User: The target is a DUF4286 domain-containing protein from Cytophagales.

Target sequence: MILYNVTSSIEPEIADEWLVFMRETHMPEVMATGFFIRSQLCRLLDEEEGGITYAAQYYCTSLEQLEEYQRVCAPGLRTDLEIRFPGQYVSFRTVLEVVE

Starting nanobody, numbered sequentially along the chain: QVQLQESGGGLVQPGGSLRLSCAASGFTFSIFYMSWVRQAPGEGREWVSGIRVLGNSTDYADSVKGRFTIARDNVKNTLYLLMDSLKSDDTAVYYCAKPVGGGVYVTSDTDASWGQGTQVTVSS

Folding the sequences together gives this model.
């Protein structure tokens, strides 16, 4: 099982709107590509002084499928998010193998 | 703004063949999983087949495996269902569907954007 983890640091002024867009539009569109079997959105709790960080987490069955998603689907989906919130968040991506 | 228009249905004898088409617009067709779903008279919707972006992953319901072939043309934004060895049990309205995020095996009005459907009738 592969976990595609996208950690985003969000400007506080737009964080509520960003959360709504993620839950209602962006993450559903990622799931609608058919590459992932499950997703979840987590908030970082141990964060200093008004920092707002979310981890969007997507599960897929192989690294090959994730690489195909990243090549074909991800660029357009990332562009759509940046157009909606230009320069208002930064993202860091990690690819994890679920070992348990 | 998602628009899906099915065509290619009709009346066919058992053992015959049909090719269904679905013209898609209003979204980036080439990146989404697409499905065919059917509804027989008086029955619920049955997921039939689905295909990912590159056509290297296709899924079929057990009832149609080996008889139906799903395909897509990402240049023409068109989804296809090639139906061979048709049986009376295949009689249904066939819908093209784009999932809206909860999963790709869609069957309810809220799980997907739907076309208007095309009637397939298999009768002697």
């Amino acid at each position: 099982m592969i976990l595609y983890n996208v950690t985003s640091s969000i400007e506080p002024e737009i964080a509520d709107e960003w959360l709504v867009f993620m839950r209602e539009t962006h993450m559903p569109e990622v799931m609608a590509t058919g590459f992932f079997i499950r997703s979840q959105l987590c908030r970082l709790l141990d964060e200093e002084e008004g920092g707002i960080t979310y981890a969007a987490q997507y599960y897929c069955t192989s690294l090959e499928q994730l690489e195909e998603y990243q090549r074909v689907c991800a660029p357009g989906l990332r562009t759509d998010l940046e157009i909606r919130f230009p320069g208002q968040y930064v993202s860091f991506r990690t690819v994890l193998e679920v070992v348990e | 703004q998602v628009q899906l228009q099915e065509s290619g249905g009709g009346l066919v004898q058992p053992g015959g063949s049909l090719r269904l088409s679905c013209a898609a617009s209003g979204f980036t067709f080439s990146i989404f999983y697409m499905s065919w779903v059917r509804q027989a008279p008086g029955e619920g919707r049955e997921w039939v087949s689905g295909i990912r972006v590159l056509g290297n992953s296709t899924d079929y319901a057990d009832s149609v495996k080996g008889r139906f072939t799903i395909a897509r043309d990402n240049v023409k934004n068109t989804l296809y269902l090639l139906m061979d060895s048709l049986k009376s049990d295949d009689t249904a309205v066939y819908y093209c569907a784009k999932p809206v995020g909860g999963g790709v095996y869609v069957t309810s009005d809220t799980d997907a954007s739907w076309g208007q459907g095309t009637q397939v009738t298999v009768s002697s």

Advisor: All structures and binding outcomes here are computed predictions, not laboratory measurements.

User: For round 1, tag the nanobody's F32K plus L54A variant for predicted binding: better, worse or tie.

Advisor: Worse, so the starting design remains the parent. The mutations put a charge in place of a CDR1 aromatic ring and shorten a CDR2 leucine. Neither design is placed reliably on the target, so contacts cannot explain the drop.

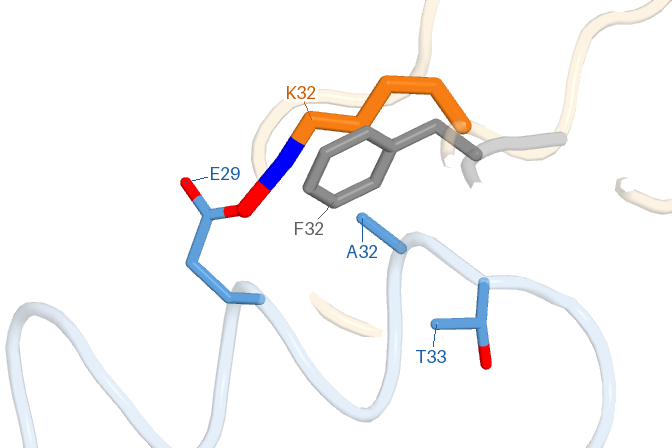
F32K near target E29, A32 and T33, with the old side chain gray, the new one orange and target residues blue. These views use one predicted model apiece and draw its polar contacts as dashes; the text goes by what most predictions agree on, which may be fewer bonds.

User: Is the V104I variant predicted to retain less affinity than the parent?

Advisor: Yes, it retains less. This mutation adds one carbon to a hydrophobic CDR3 side chain, and the binding arrangement stays uncertain.

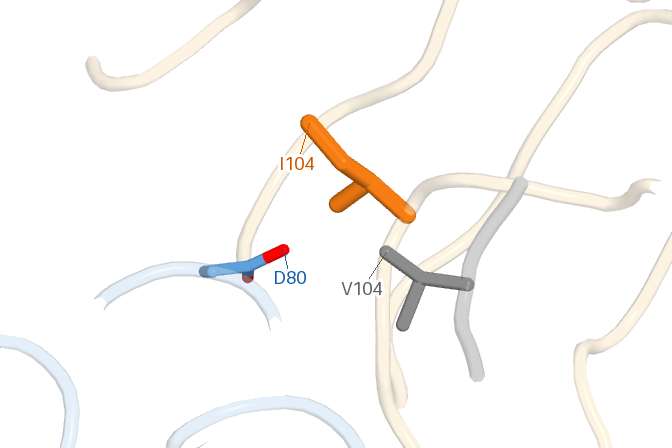
V104I with target D80, the old binder laid onto the new pose.

User: R52S with V100D: good idea or bad idea for binding?

Advisor: Bad idea; predicted binding drops. CDR2 loses a positive charge and CDR3 gains a negative one, but there is no dependable interface in which to judge either.

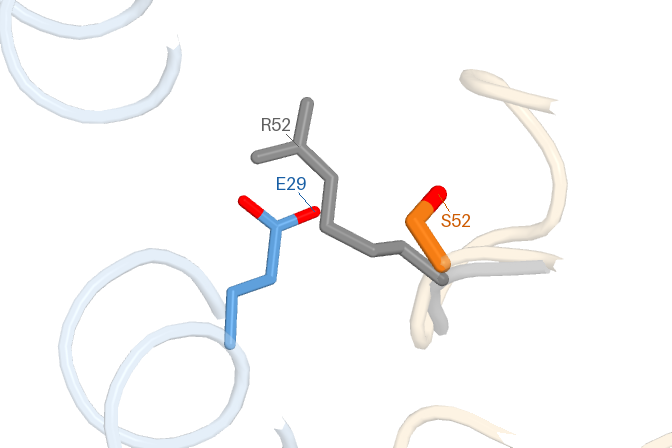
R52S with target E29, the old binder superimposed on the new pose.

User: Tighter or looser binding after L54A with G101S?

Advisor: Looser, in the prediction. Trimming the CDR2 leucine while replacing a flexible CDR3 glycine leaves the docking unresolved, and their effects cannot be separated.

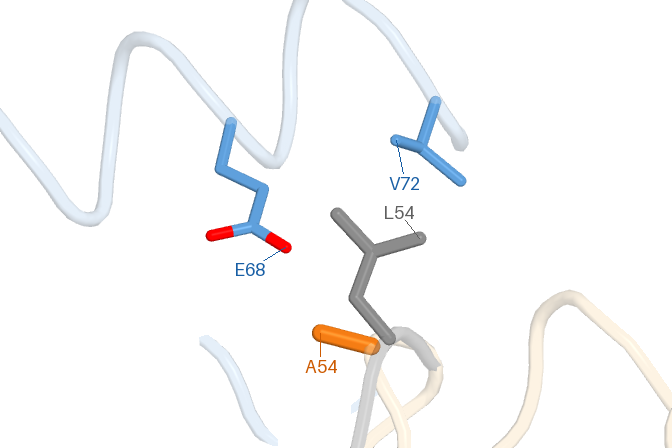
L54A near target E68 and V72.

User: How does I31V plus Y33A rate: better, worse or tie?

Advisor: Worse, as modelled. Both CDR1 side chains shrink, and again no trustworthy contacts are available to explain it.

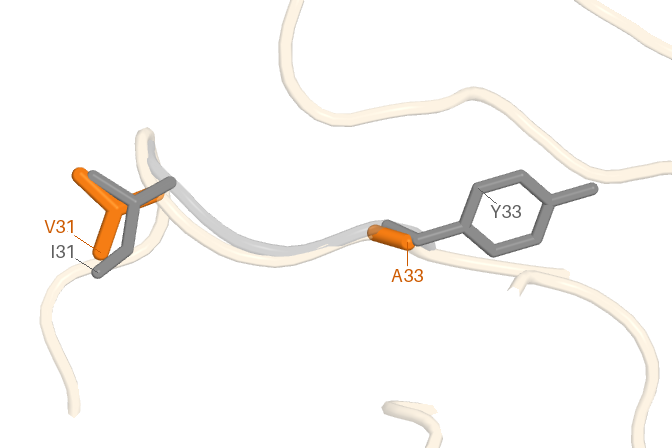
I31V and Y33A, the old binder laid onto the new pose, with no target residue close enough to draw.

User: Does R52W leave less predicted affinity than the parent has?

Advisor: Yes, less. A bulky aromatic in place of the CDR2 arginine does not settle the nanobody on a site. The parent is still the starting design.

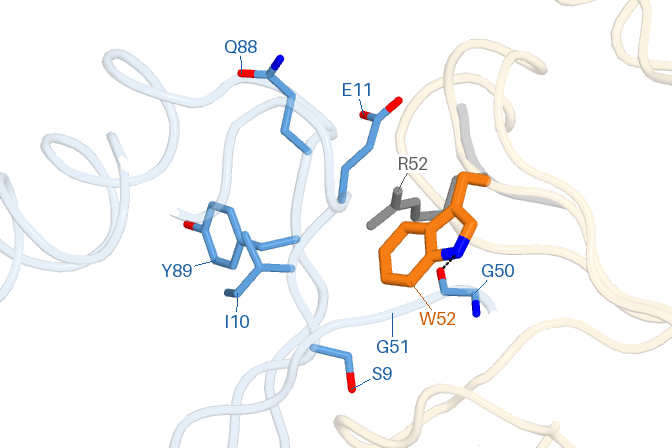
R52W with target residues including S9, I10, E11 and Y89, the old binder overlaid on the new pose.

User: What about T28R, good idea or bad?

Advisor: Good idea; predicted affinity rises sharply, and this becomes the parent. The nanobody now has a well-defined placement, with R28 in CDR1 grazing G76 on a target helix. So light a contact does not explain so large a gain, though the long, positive side chain may be drawn toward the target's nearby D80.

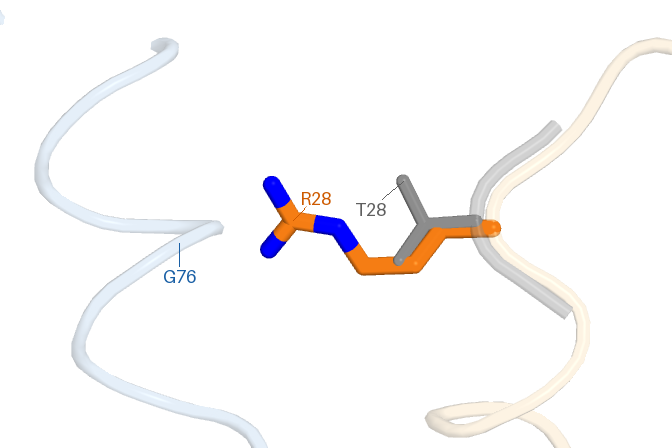
T28R beside target G76.

User: Tighter or looser after L54P?

Advisor: Tighter, by prediction, so L54P joins T28R in the parent. In CDR2, L54 lies against target E68 and V72, whereas P54 only brushes E68. Meanwhile, binder R52 gains contact with G34 in a target loop. Proline restricts the backbone, so it may hold CDR2 in a shape that suits its neighbors.

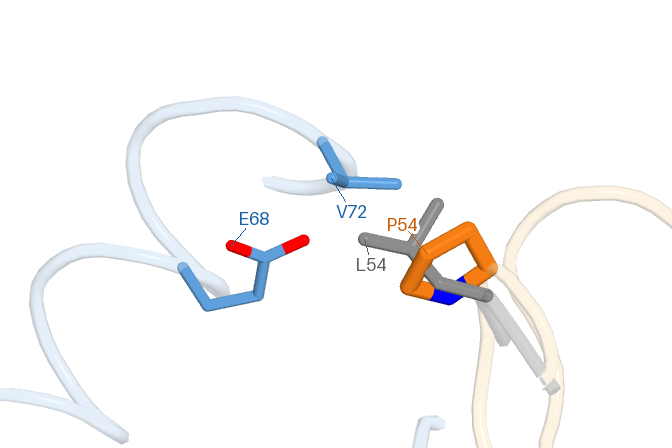
L54P beside target E68 and V72.

User: Tag I31V: better, worse or tie.

Advisor: Worse in predicted binding, so I31 stays. Both isoleucine and valine at this CDR1 position rest on the target's helical C73 and L77. The partners are unchanged, but valine, one carbon smaller, may cover that hydrophobic patch less fully.

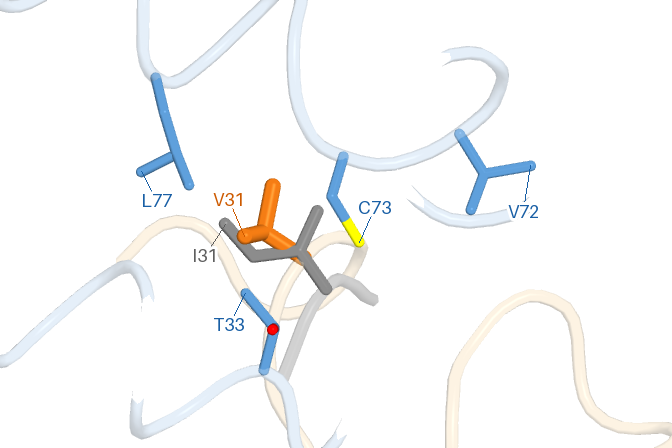
I31V among target T33, V72, C73 and L77.

User: Does the F32D variant retain less affinity than the parent?

Advisor: Yes, it is predicted to retain far less. Binder F32 lies against E29 and A32 on a target helix, and with aspartate the complex is no longer reliably defined. Losing the ring's broad surface and bringing a negative charge near target E29 could both contribute.

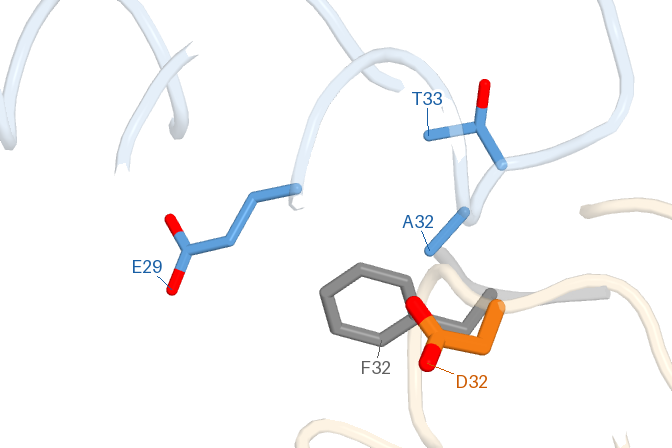
F32D near target E29, A32 and T33.

User: K98F: good idea or bad idea?

Advisor: Bad idea; computed binding drops steeply. In CDR3, F98 makes fuller contact with target A32 than K98 does, and binder R52 gains a hydrogen bond to the target's G34 backbone. However, binder I31, R52 and V53 lose their respective contacts with target C73, Q65 and F35. The ring seems to improve its own fit at the other loops' expense.

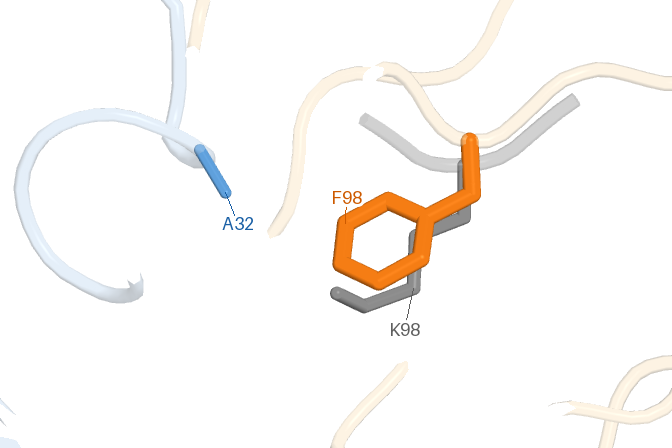
K98F beside target A32.

User: Tighter or looser binding after I31N?

Advisor: Much looser, as predicted. Asparagine keeps the contact with target C73 but loses L77. A polar amide is probably a poor partner for that leucine, and together with the valine round this suggests that both size and hydrophobicity matter here.

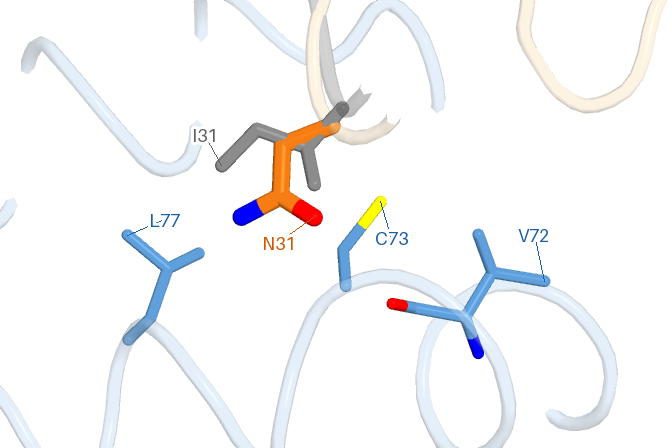
I31N near target V72, C73 and L77.

User: Is R52Y better, worse or a tie?

Advisor: Far worse in the prediction. The parent's R52 runs along target G34, F35 and Q65, while the tyrosine variant has no dependable placement. A rigid, neutral ring may be unable to follow the surface as the flexible arginine does.

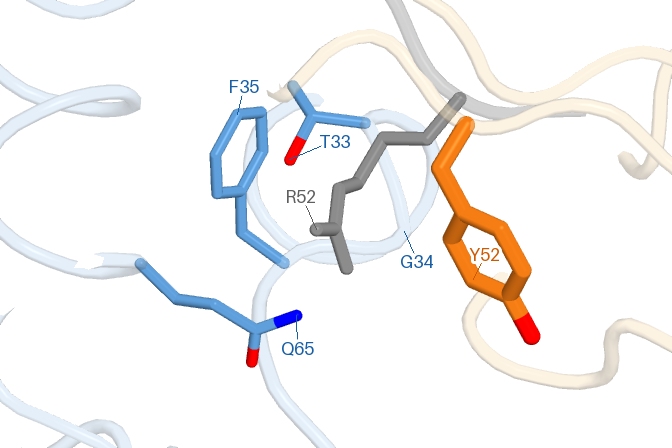
R52Y among target T33, G34, F35 and Q65.

User: Is P99A expected to retain less affinity than the parent?

Advisor: Yes, it retains less. P99 in CDR3 sits against target A32, which alanine only skims. Binder R52 gains the hydrogen bond to target G34, but that apparently does not make up for proline's contact or stiffness.

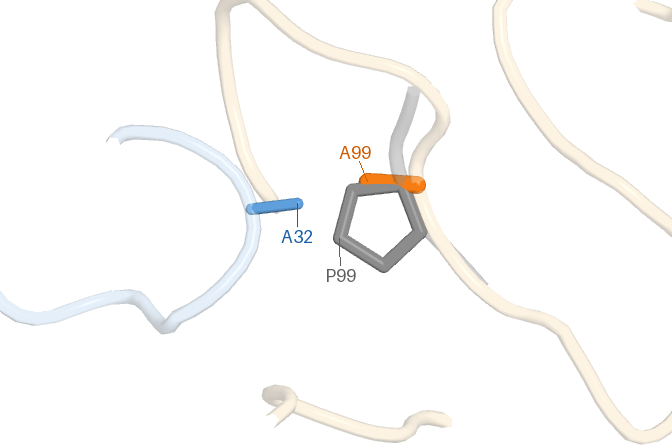
P99A beside target A32.

User: I31D together with R52S: good or bad for binding?

Advisor: Bad; predicted binding falls a long way, and the docking becomes uncertain. Aspartate brings a charge to where binder I31 meets target C73 and L77, and serine likely lacks R52's reach across target G34, F35 and Q65. Either mutation or both could be responsible.

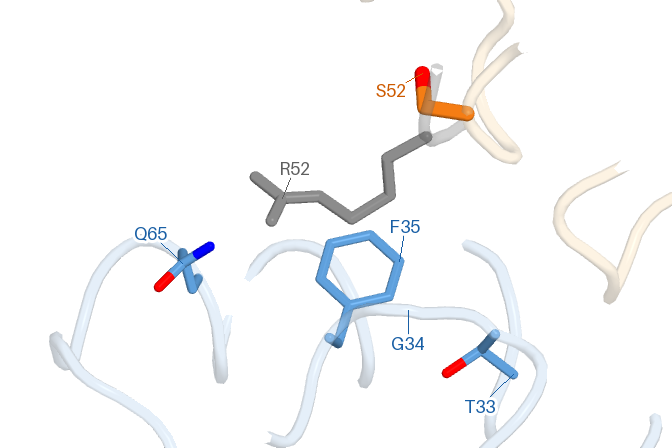
R52S among target T33, G34, F35 and Q65.

User: Tighter or looser after V53W with G101R?

Advisor: Far looser, as modelled. In CDR2, V53 contacts target F35 and V72, but tryptophan keeps only V72. In CDR3, G101 lightly touches target P28, M31 and A32, while arginine finds no consistent partner. Binder R52 also loses target Q65 while gaining the G34 hydrogen bond. The added bulk may fit poorly, though this round cannot say at which position.

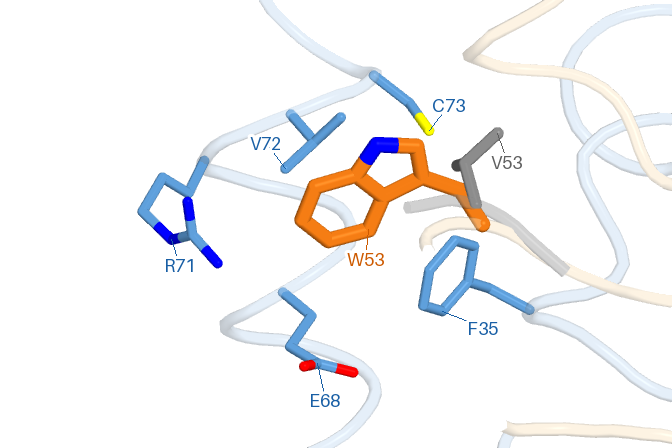
V53W near target F35, E68, R71, V72 and C73.

User: Tag Y33A on its own: better, worse or tie.

Advisor: Far worse for predicted binding. The backbone hydrogen bond to target A32 survives, but the tyrosine's contact with target G34 disappears and the nanobody shifts. Binder R52 and G103 gain hydrogen bonds to the target backbone at G34 and F36, and binder P54 meets target V72. Against that, binder I31 leaves target C73 and L77, and binder F32 leaves target E29. The tyrosine probably helps keep CDR1 seated.

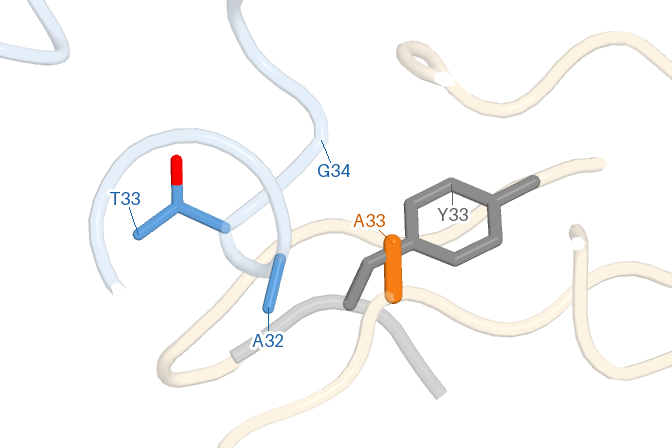
Y33A beside target A32, T33 and G34.

User: Does V53A plus V104L retain less affinity than the parent?

Advisor: No, it is predicted to hold more, and both mutations are kept. A53 only grazes target F35 and V72, which valine contacts more fully. In CDR3, V104 just brushes target M31 and G34, whereas L104 settles against G34. Leucine's reach may help, or alanine may ease crowding, but neither is tested alone.

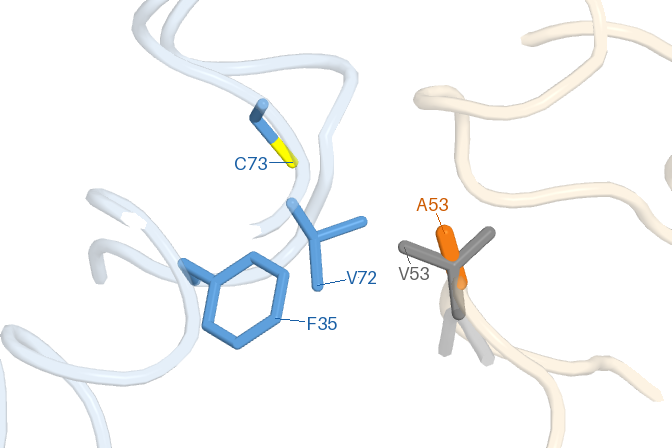
V53A near target F35, V72 and C73.

User: Which design is best overall?

Advisor: The one carrying T28R, V53A, L54P and V104L. It has a confidently modelled interface and far better predicted binding than the start.

Its sequence: QVQLQESGGGLVQPGGSLRLSCAASGFRFSIFYMSWVRQAPGEGREWVSGIRAPGNSTDYADSVKGRFTIARDNVKNTLYLLMDSLKSDDTAVYYCAKPVGGGLYVTSDTDASWGQGTQVTVSS

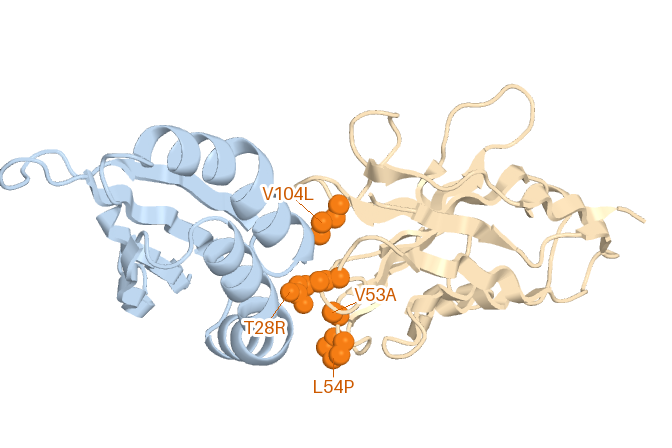
The whole final complex, target pale blue and binder pale orange, with the side chains of T28R, V53A, L54P and V104L as orange spheres.

User: What does this target want from a binder?

Advisor: The predictions favor a CDR1 that spans the target's helices. Arginine at binder position 28 gives the one large gain, and in the final complex it rests on target G76 and forms a salt bridge with D80. Position 31 prefers hydrophobic isoleucine against target C73 and L77. Position 32 suits an aromatic ring over target E29, A32 and T33. Position 33 favors tyrosine, even though its hydrogen bond to target A32 uses only the backbone.

In CDR2, they favor R52, which lies along target G34 and F35 and hydrogen-bonds to the G34 backbone, and rigid P54 beside target V72. In CDR3, they favor P99 against target A32, and L104 against target G34 when paired with a small alanine at binder position 53.

They argue against smaller or polar residues at binder position 31, an acid at 32, alanine at 33 or 99, aromatics at 52 or 98, and combined bulk at 53 and 101. A new contact alone is a poor guide: R52's hydrogen bond appears in the best design, but also in several variants with weaker predicted binding, each of which gives up packing elsewhere.